Side-chain swaps in a minibinder against a PqqD family chaperone

The target is the HPr-rel-A system PqqD family peptide chaperone from Noviherbaspirillum.

Target sequence: MKWKLRDGQSLRMLAGQDESVVYNDHSGDTHLLSAIAIAFLQHLRKSPDNLAGICAALANDWEFESDDELQQLVMSLADELDGLGLIEPCLP

Starting binder sequence: MKSKFIHYIYLMIIFYEDEEGIESYEEMRVIARTNDTKRVIKTVAKFFEEFYDVKVIKVEVYEKEYLN

Predicted complex (target, then binder):
């Protein structure tokens, strides 16, 4: 399953040292998210991808103690960002 | 669609002063995983000043809600 940024919205992202901000101009919501959540969103802004591809991209810039830790984090981020209405599955 | 994470919704008013010294305000709906209101206020104020090139005078949170 590939993920993408939800259609019909424009996200403005400002990366901070500890916390980052995403403004959704469609909903008017301002989200305070972790830096890695922003990296997740920025990766999808470039191109839709499945969770394995997202893991690979994040592994380039982020240090994790194990592959299991990274996979669990990316799965958790996808669930969170989908629940916030920021990402959606690509349809076949 | 429900996330297993608890999110807090902060309804707040940002009072600010533009470069001409004119005072104004903006209402914002802010969503965060942290319950630390002071930390949210600090982060939002910093973002607001940087994004709009204004000086924040104060931030008032008038409602805090929970998802689930």
């Amino acid at each position: 399953m590939k993920w993408k940024l939800r259609d019909g919205q424009s996200l403005r992202m400002l990366a901070g040292q500890d916390e980052s901000v995403v403004y959704n101009d469609h909903s008017g919501d301002t989200h305070l998210l972790s830096a890695i959540a922003i990296a997740f969103l920025q990766h999808l802004r470039k191109s839709p991808d499945n969770l394995a591809g997202i893991c690979a991209a994040l592994a380039n810039d982020w240090e994790f103690e194990s592959d299991d830790e990274l996979q669990q984090l990316v799965m958790s981020l996808a669930d969170e960002l989908d629940g916030l209405g920021l990402i959606e599955p690509c349809l076949p | 669609m429900k996330s297993k994470f608890i999110h807090y919704i902060y309804l707040m008013i940002i009072f600010y002063e533009d470069e001409e010294g004119i005072e104004s305000y903006e209402e914002m709906r802010v969503i965060a995983r942290t319950n630390d209101t002071k930390r949210v206020i600090k982060t939002v104020a910093k973002f607001f000043e940087e994004f709009y090139d204004v000086k924040v005078i104060k931030v008032e949170v008038y409602e805090k809600e929970y998802l689930n």

Every structure and outcome here is a computed prediction, and none is a measurement.

The first mutant makes the swaps F5E, M28I and A32E. The binder's loop residue Phe5 rests on target Ser76 and Glu80, while Met28 and Ala32, in its second strand, meet target Thr30 and Leu32 respectively. The mutant scores far below the starting design. It cannot be placed reliably on the target, so we can only suspect that a charge beside hydrophobic target Leu32 is costly.

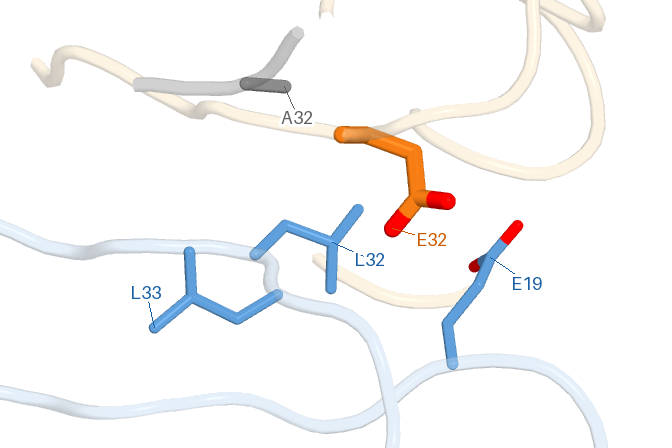
A32E near target Glu19, Leu32 and Leu33, with the old side chain gray, the new one orange and target residues blue. In every panel, a dashed line is a polar contact in that particular model; the discussion ignores those that don't recur across predictions.

Next come A32L, V44I and E50K. Binder Ala32 and first-helix Val44 both touch target Leu32, and Glu50, further along that helix, touches target Leu14. These swaps are predicted to impair binding severely. The larger side chains still reach target Leu32, but Lys50 only grazes target Leu14, and binder Arg39 stops packing against target Glu19. Crowding around target Leu32 is one possible cause.

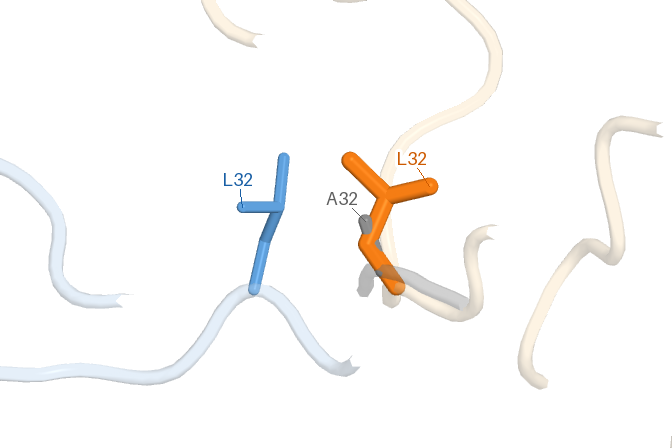
A32L beside target Leu32.

Consider S3L, K4P and E50V. In the binder's opening loop, Ser3 brushes target Asp79, Glu80 and Gly83, and Lys4 brushes Asp79; binder Glu50 lies on target Leu14. The combination is predicted to improve binding and becomes the best design so far. Leu3 settles on target Gly83 and Leu84, Pro4 on target Asp79 and Glu80, and Val50 on target Leu14, although Phe5 eases off target Ser76. Leucine probably adds nonpolar contact while proline steadies the loop.

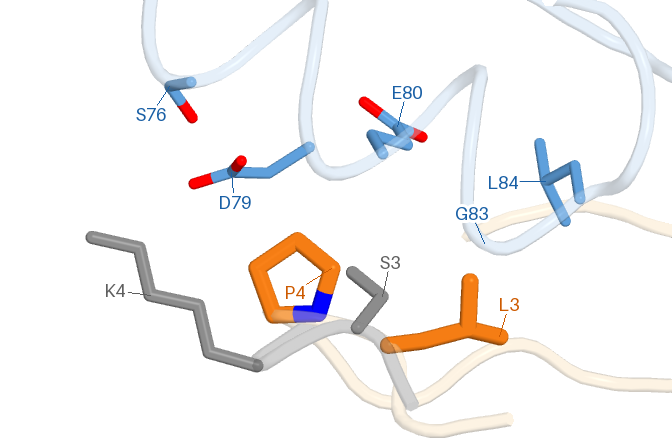
S3L and K4P with target Asp79, Glu80, Gly83 and Leu84.

K46R, in the first helix, and D53G, in a loop, replace binder residues that have no lasting target contact. Predicted binding is about the same, so neither is kept. Arg46 merely skims target Ala15 and Gly16, and Gly53 makes no steady contact.

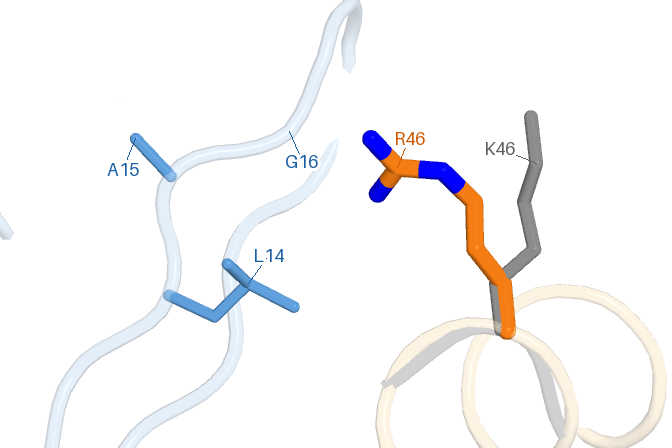
K46R near target Leu14, Ala15 and Gly16.

Another mutant combines P4W, H7K and R39H. Binder Pro4 sits on target Asp79 and Glu80, first-strand His7 hydrogen-bonds to target Glu80, and helical Arg39 forms a salt bridge with target Glu19. The set is computed to be unfavorable. Trp4 keeps only target Glu80, Lys7 touches target Leu84 without the hydrogen bond, and His39 trades the salt bridge for a hydrogen bond. Binder Leu3 also loses its packing, suggesting a displaced loop.

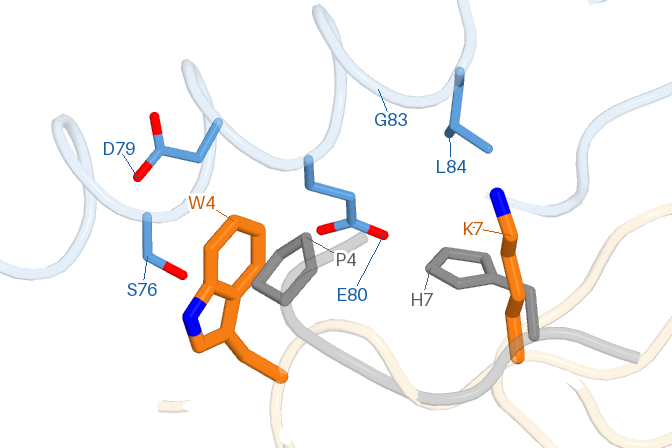
H7K and P4W with target Asp79, Glu80, Gly83 and Leu84.

Now take M1N, T37A and K55T. The binder's terminal Met1 grazes target Gly83, while its helical Thr37 and third-strand Lys55 have no steady partner. The mutant scores level with the best design so far and is set aside. None of the new residues engages the target, which probably explains why.

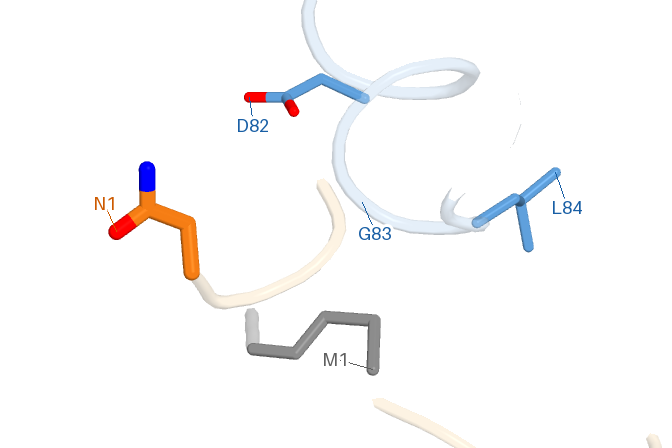
M1N near target Asp82, Gly83 and Leu84.

L3A and R39K alter the binder leucine lying on target Gly83 and Leu84 and the arginine paired with target Glu19. This mutant is predicted to bind more weakly. Lys39 preserves the salt bridge, but Ala3 and Pro4 both lose contact, even as Phe5 regains target Ser76. The leucine seems to anchor the loop.

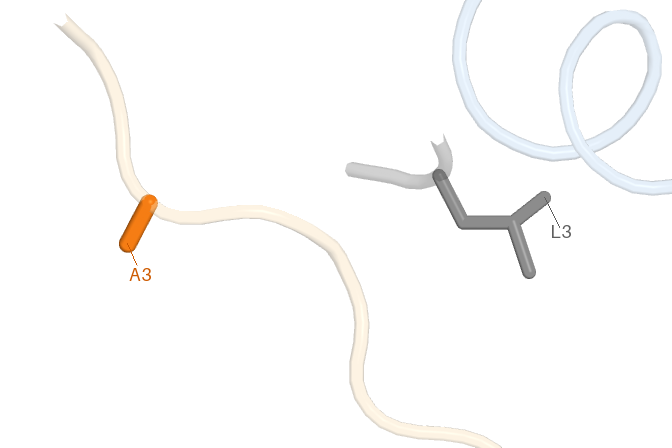
L3A with the old binder laid onto the new pose and no target residue near enough to draw.

The next swaps are T43A, K46R and E63S. In the binder's helix, Thr43 hydrogen-bonds to target Glu19 and touches target Leu32; binder Lys46 and third-strand Glu63 lack steady contacts. Together they are expected to help, and all are carried forward. Ala43 retains target Leu32, Arg46 lies along target Leu14 and hydrogen-bonds to the backbone of target Ala15, and Phe47 gains target Tyr23. Since K46R brought no gain alongside D53G, the smaller residue at 43 may be what lets the helix settle.

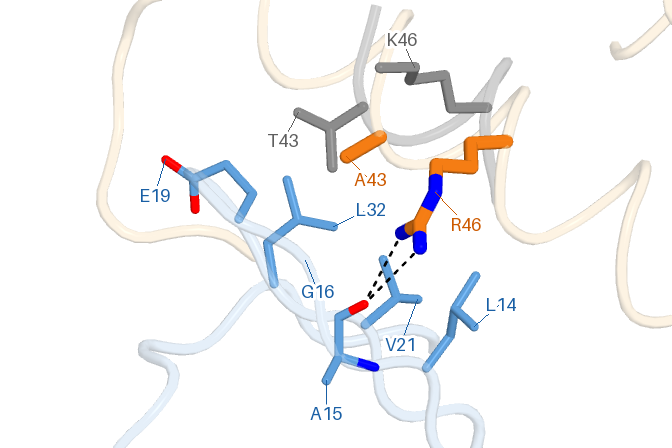
T43A and K46R with target Leu14, Ala15, Glu19 and Leu32.

F5L, A43F and R46T follow. Binder Phe5 now brushes target Ser76, Ala43 meets target Leu32, and Arg46 holds target Leu14 and Ala15. The result is computed to be strongly unfavorable. Phe43 reaches target Glu19 and Leu32, but Leu5 and Thr46 have no stable partners, and Phe47 loses target Tyr23. Bulk at 43 plausibly props the helix away.

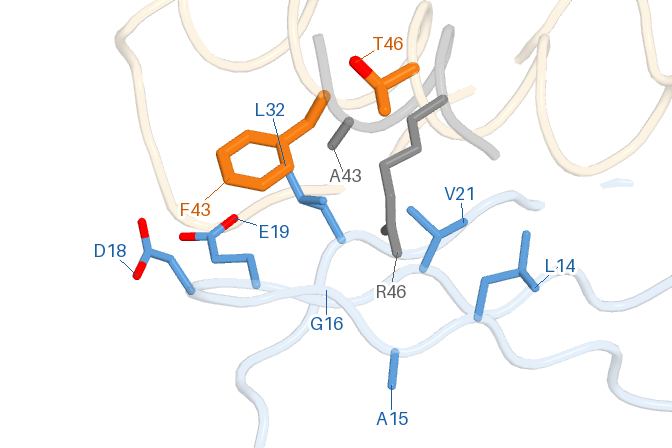
A43F and R46T with target Leu14, Ala15, Glu19 and Leu32.

V44I, F47E and F51H all fall in the binder's first helix. Val44 grazes target Leu32, Phe47 spans target Arg12, Leu14, Val21 and Tyr23, and Phe51 covers target Arg12, Met13 and Leu14. Binding is predicted to be much weaker. Ile44 skims target Val21 and Thr30, Glu47 keeps only target Val21, and His51 keeps only target Leu14, which binder Val50 releases. Polar side chains apparently suit this largely hydrophobic patch poorly.

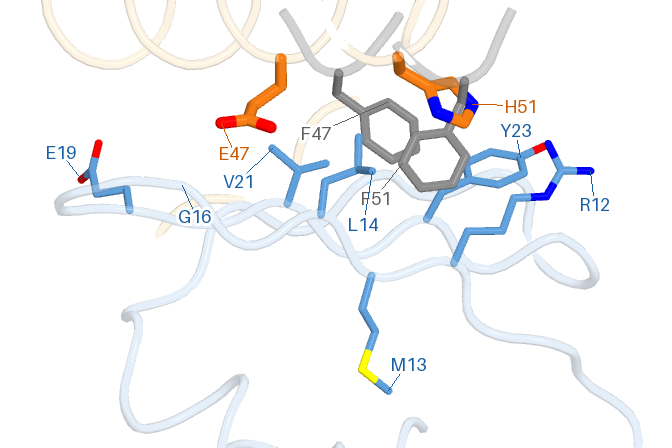
F47E and F51H with target Arg12, Met13, Leu14, Val21 and Tyr23.

Turn to F5H, R29Y and I31S. Binder Phe5 lightly touches target Ser76, while Arg29 and Ile31 pair the second strand's backbone with target Thr30 and Leu32. Arg29 also forms a salt bridge with target Asp29, and Ile31 rests on target Asp29 and His31. These swaps are expected to hurt. His5 reaches target Glu80, and Ser31 keeps its backbone bonds and hydrogen-bonds to target His31. However, Tyr29 loses both salt bridge and backbone pairing, and His7 lets go of target Glu80, losses that likely outweigh the gains.

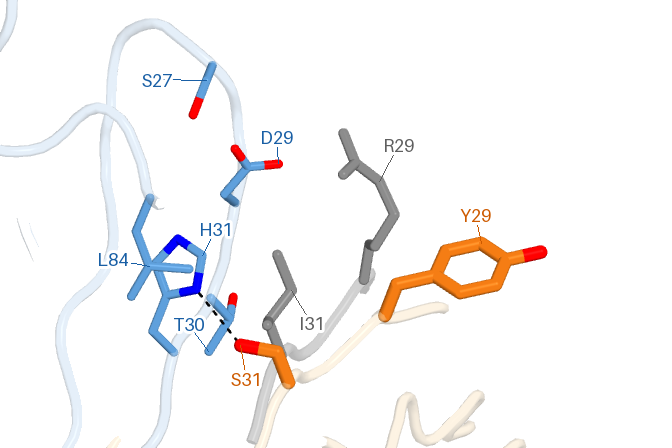
I31S and R29Y with target Asp29, Thr30 and His31.

F47I and V50K replace the binder ring spanning target Arg12, Leu14, Val21 and Tyr23 and the valine on target Leu14. The pair scores far below the best design so far. Ile47 touches target Leu14, Ser20 and Val21, Lys50 finds no steady partner, and Phe51 loses target Met13. Isoleucine may be too narrow for the patch, though the lysine could share the blame.

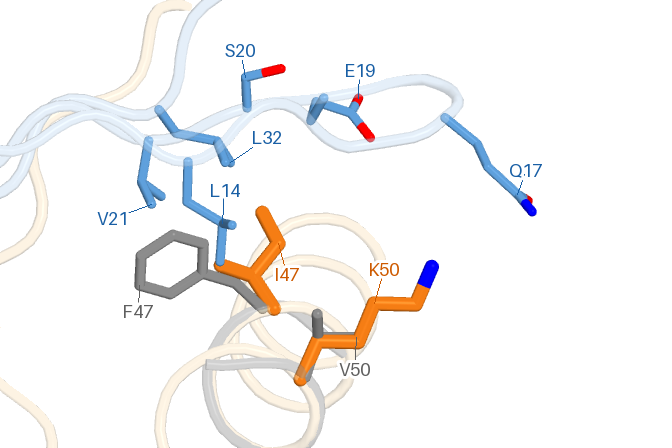
F47I and V50K, with the old binder laid onto the new pose, near target Leu14, Ser20 and Val21.

With H7Q, M28S and E65S, the binder changes its hydrogen-bond partner for target Glu80, the methionine on target Thr30, and a third-strand residue without steady contact. Predicted binding hardly moves, and the swaps are not kept. Gln7 preserves the hydrogen bond, Ser28 only skims target Thr30, and Phe5 gains target Glu80. Glutamine appears able to stand in for histidine.

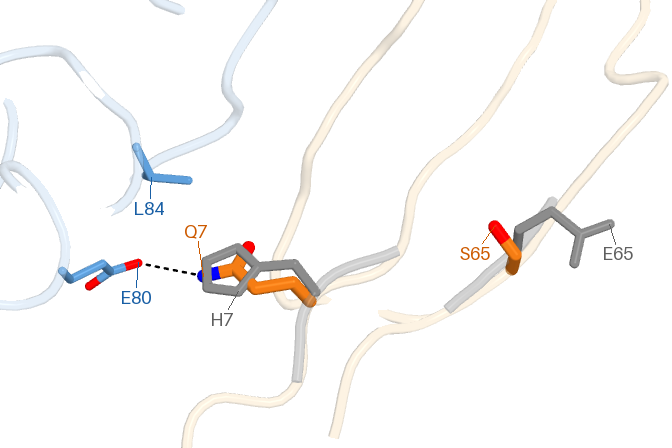
H7Q and E65S, with target Glu80 and Leu84.

In the mutant F5I, V44L and R46F, the outgoing Phe5 and Val44 graze target Ser76 and Leu32 respectively, and Arg46 grips target Leu14 and Ala15. The swaps are predicted to impair binding. Ile5 meets target Glu80, Leu44 meets target Thr30 and Leu32, and Phe46 stays on target Leu14. Phenylalanine cannot supply arginine's hydrogen bond, however, and binder Val30 loses target Thr30; either could matter.

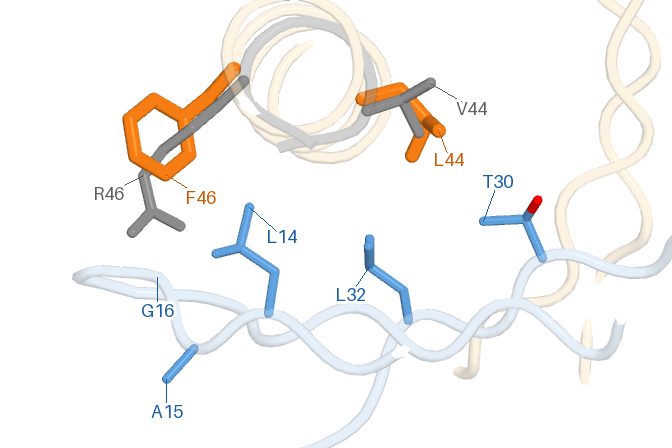
R46F and V44L with target Leu14, Ala15, Thr30 and Leu32.

Next are L3Y, I31R and R46L. Binder Leu3 covers target Gly83 and Leu84, Ile31 covers target Asp29 and His31, and Arg46 engages target Leu14 and Ala15. This mutant scores below the best design so far. Tyr3 just brushes target Ser76, Arg31 keeps only its backbone bonds, and Leu46 keeps only target Leu14. Binder His7 loses target Glu80 and Arg29 loses its salt bridge, so the disturbance seems to spread.

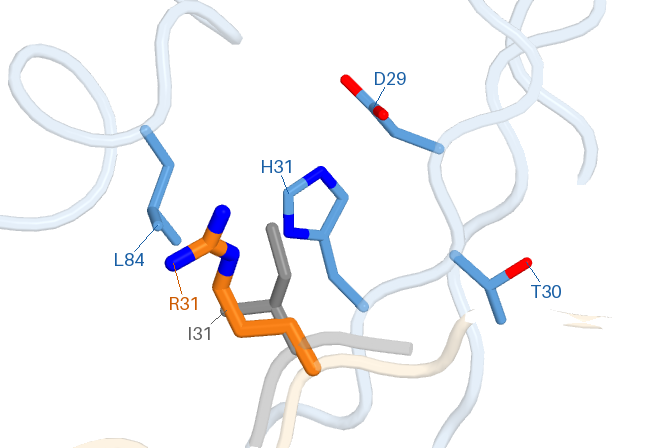
I31R with target Asp29, Thr30, His31 and Leu84.

F5A, R29F and I31T revisit the binder's light contact with target Ser76, its salt bridge to target Asp29 and its packing against target Asp29 and His31. They are expected to hurt greatly. Ala5 has no steady contact, Phe29 scarcely reaches target Thr30, and His7 again loses target Glu80. Thr31 keeps the backbone pairing and hydrogen-bonds to target His31, which apparently cannot offset the lost charge pair and packing.

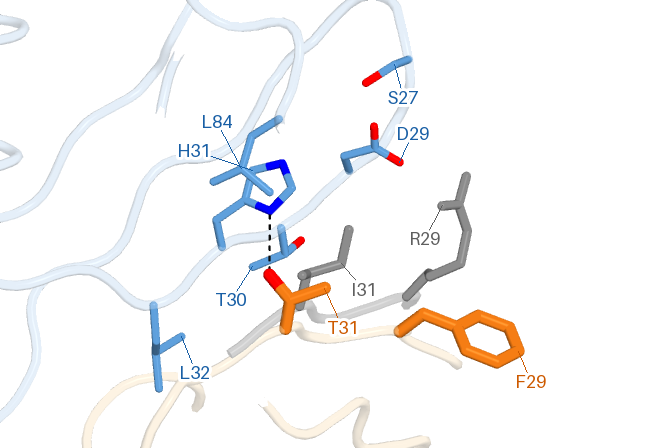
I31T and R29F with target Asp29, Thr30, His31 and Leu32.

Now consider M1N, M12L and F51I. Binder Met1 at this stage rests on target Gly83, first-strand Met12 has no steady contact, and Phe51 covers target Arg12, Met13 and Leu14. The mutant is predicted to bind more tightly and becomes the best design so far. Asn1 grazes target Arg6, Asp82 and Gly83, Leu12 remains off the interface, and Ile51 keeps only target Arg12. These reduced contacts do not explain the gain.

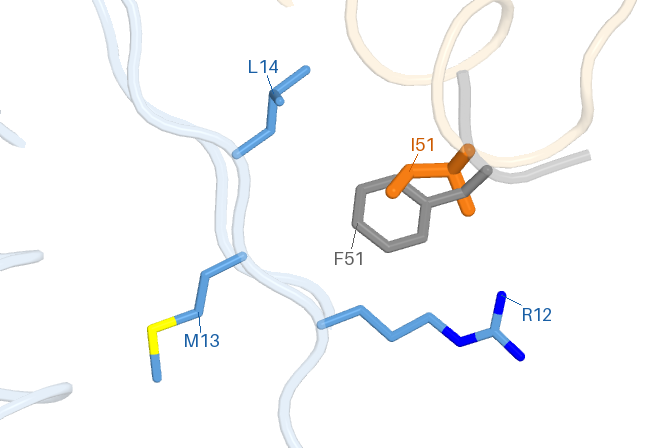
F51I with target Arg12, Met13 and Leu14.

I9V and M28A shorten two binder strand residues: Ile9, which has no lasting target contact, and Met28, which lies on target Thr30. The pair is computed to be favorable and is kept. Neither new residue holds the target, and binder Arg29 loses a hydrogen bond to the backbone of target Ser27. Again the contacts offer no explanation.

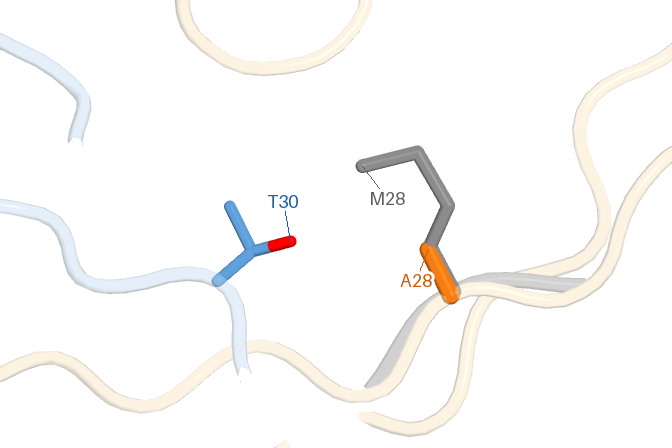
M28A beside target Thr30.

This mutant is the overall best. It scores far above the start, has a confidently predicted interface, and carries M1N, S3L, K4P, I9V, M12L, M28A, T43A, K46R, E50V, F51I and E63S.

Final binder sequence: NKLPFIHYVYLLIIFYEDEEGIESYEEARVIARTNDTKRVIKAVARFFEVIYDVKVIKVEVYSKEYLN

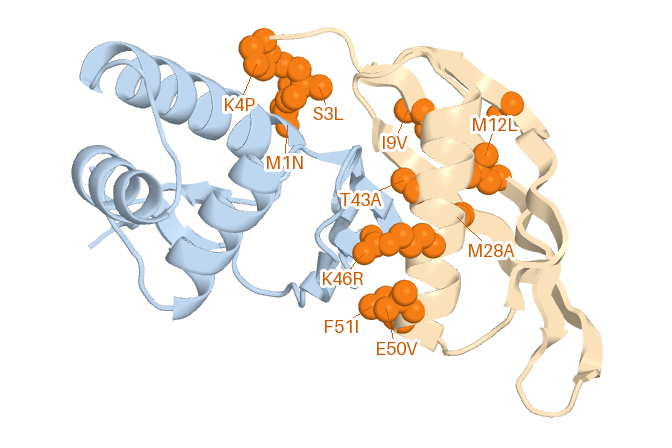
The final complex, with the target pale blue, the binder pale orange and side chains that differ from the start as orange spheres.

What does this target want? Because the swaps came in groups, each preference is an inference. At the center, the predictions favor a binder strand paired with the backbone of target Thr30 and Leu32, with Arg29 opposite target Asp29 and nonpolar Ile31 against target His31. Around target Leu32 they favor modest side chains: alanine at binder positions 32 and 43, and valine at 40 and 44.

On one side, the predictions favor aromatic Phe47 across target Arg12, Leu14, Val21 and Tyr23, with Val50 on target Leu14 and Arg46 reaching the backbone of target Ala15. On the other, they favor Leu3 and Pro4 against the target helix, and histidine or glutamine at binder position 7 to hydrogen-bond with target Glu80. Binder Arg33 and Arg39 add salt bridges to target Glu80 and Glu19 respectively.

The predictions disfavor binders with extra bulk at 32, 43 or 44, an aromatic at 29, a polar residue at 31 or lysine at 50, as well as those that give up Leu3, Arg46 or the ring at 47.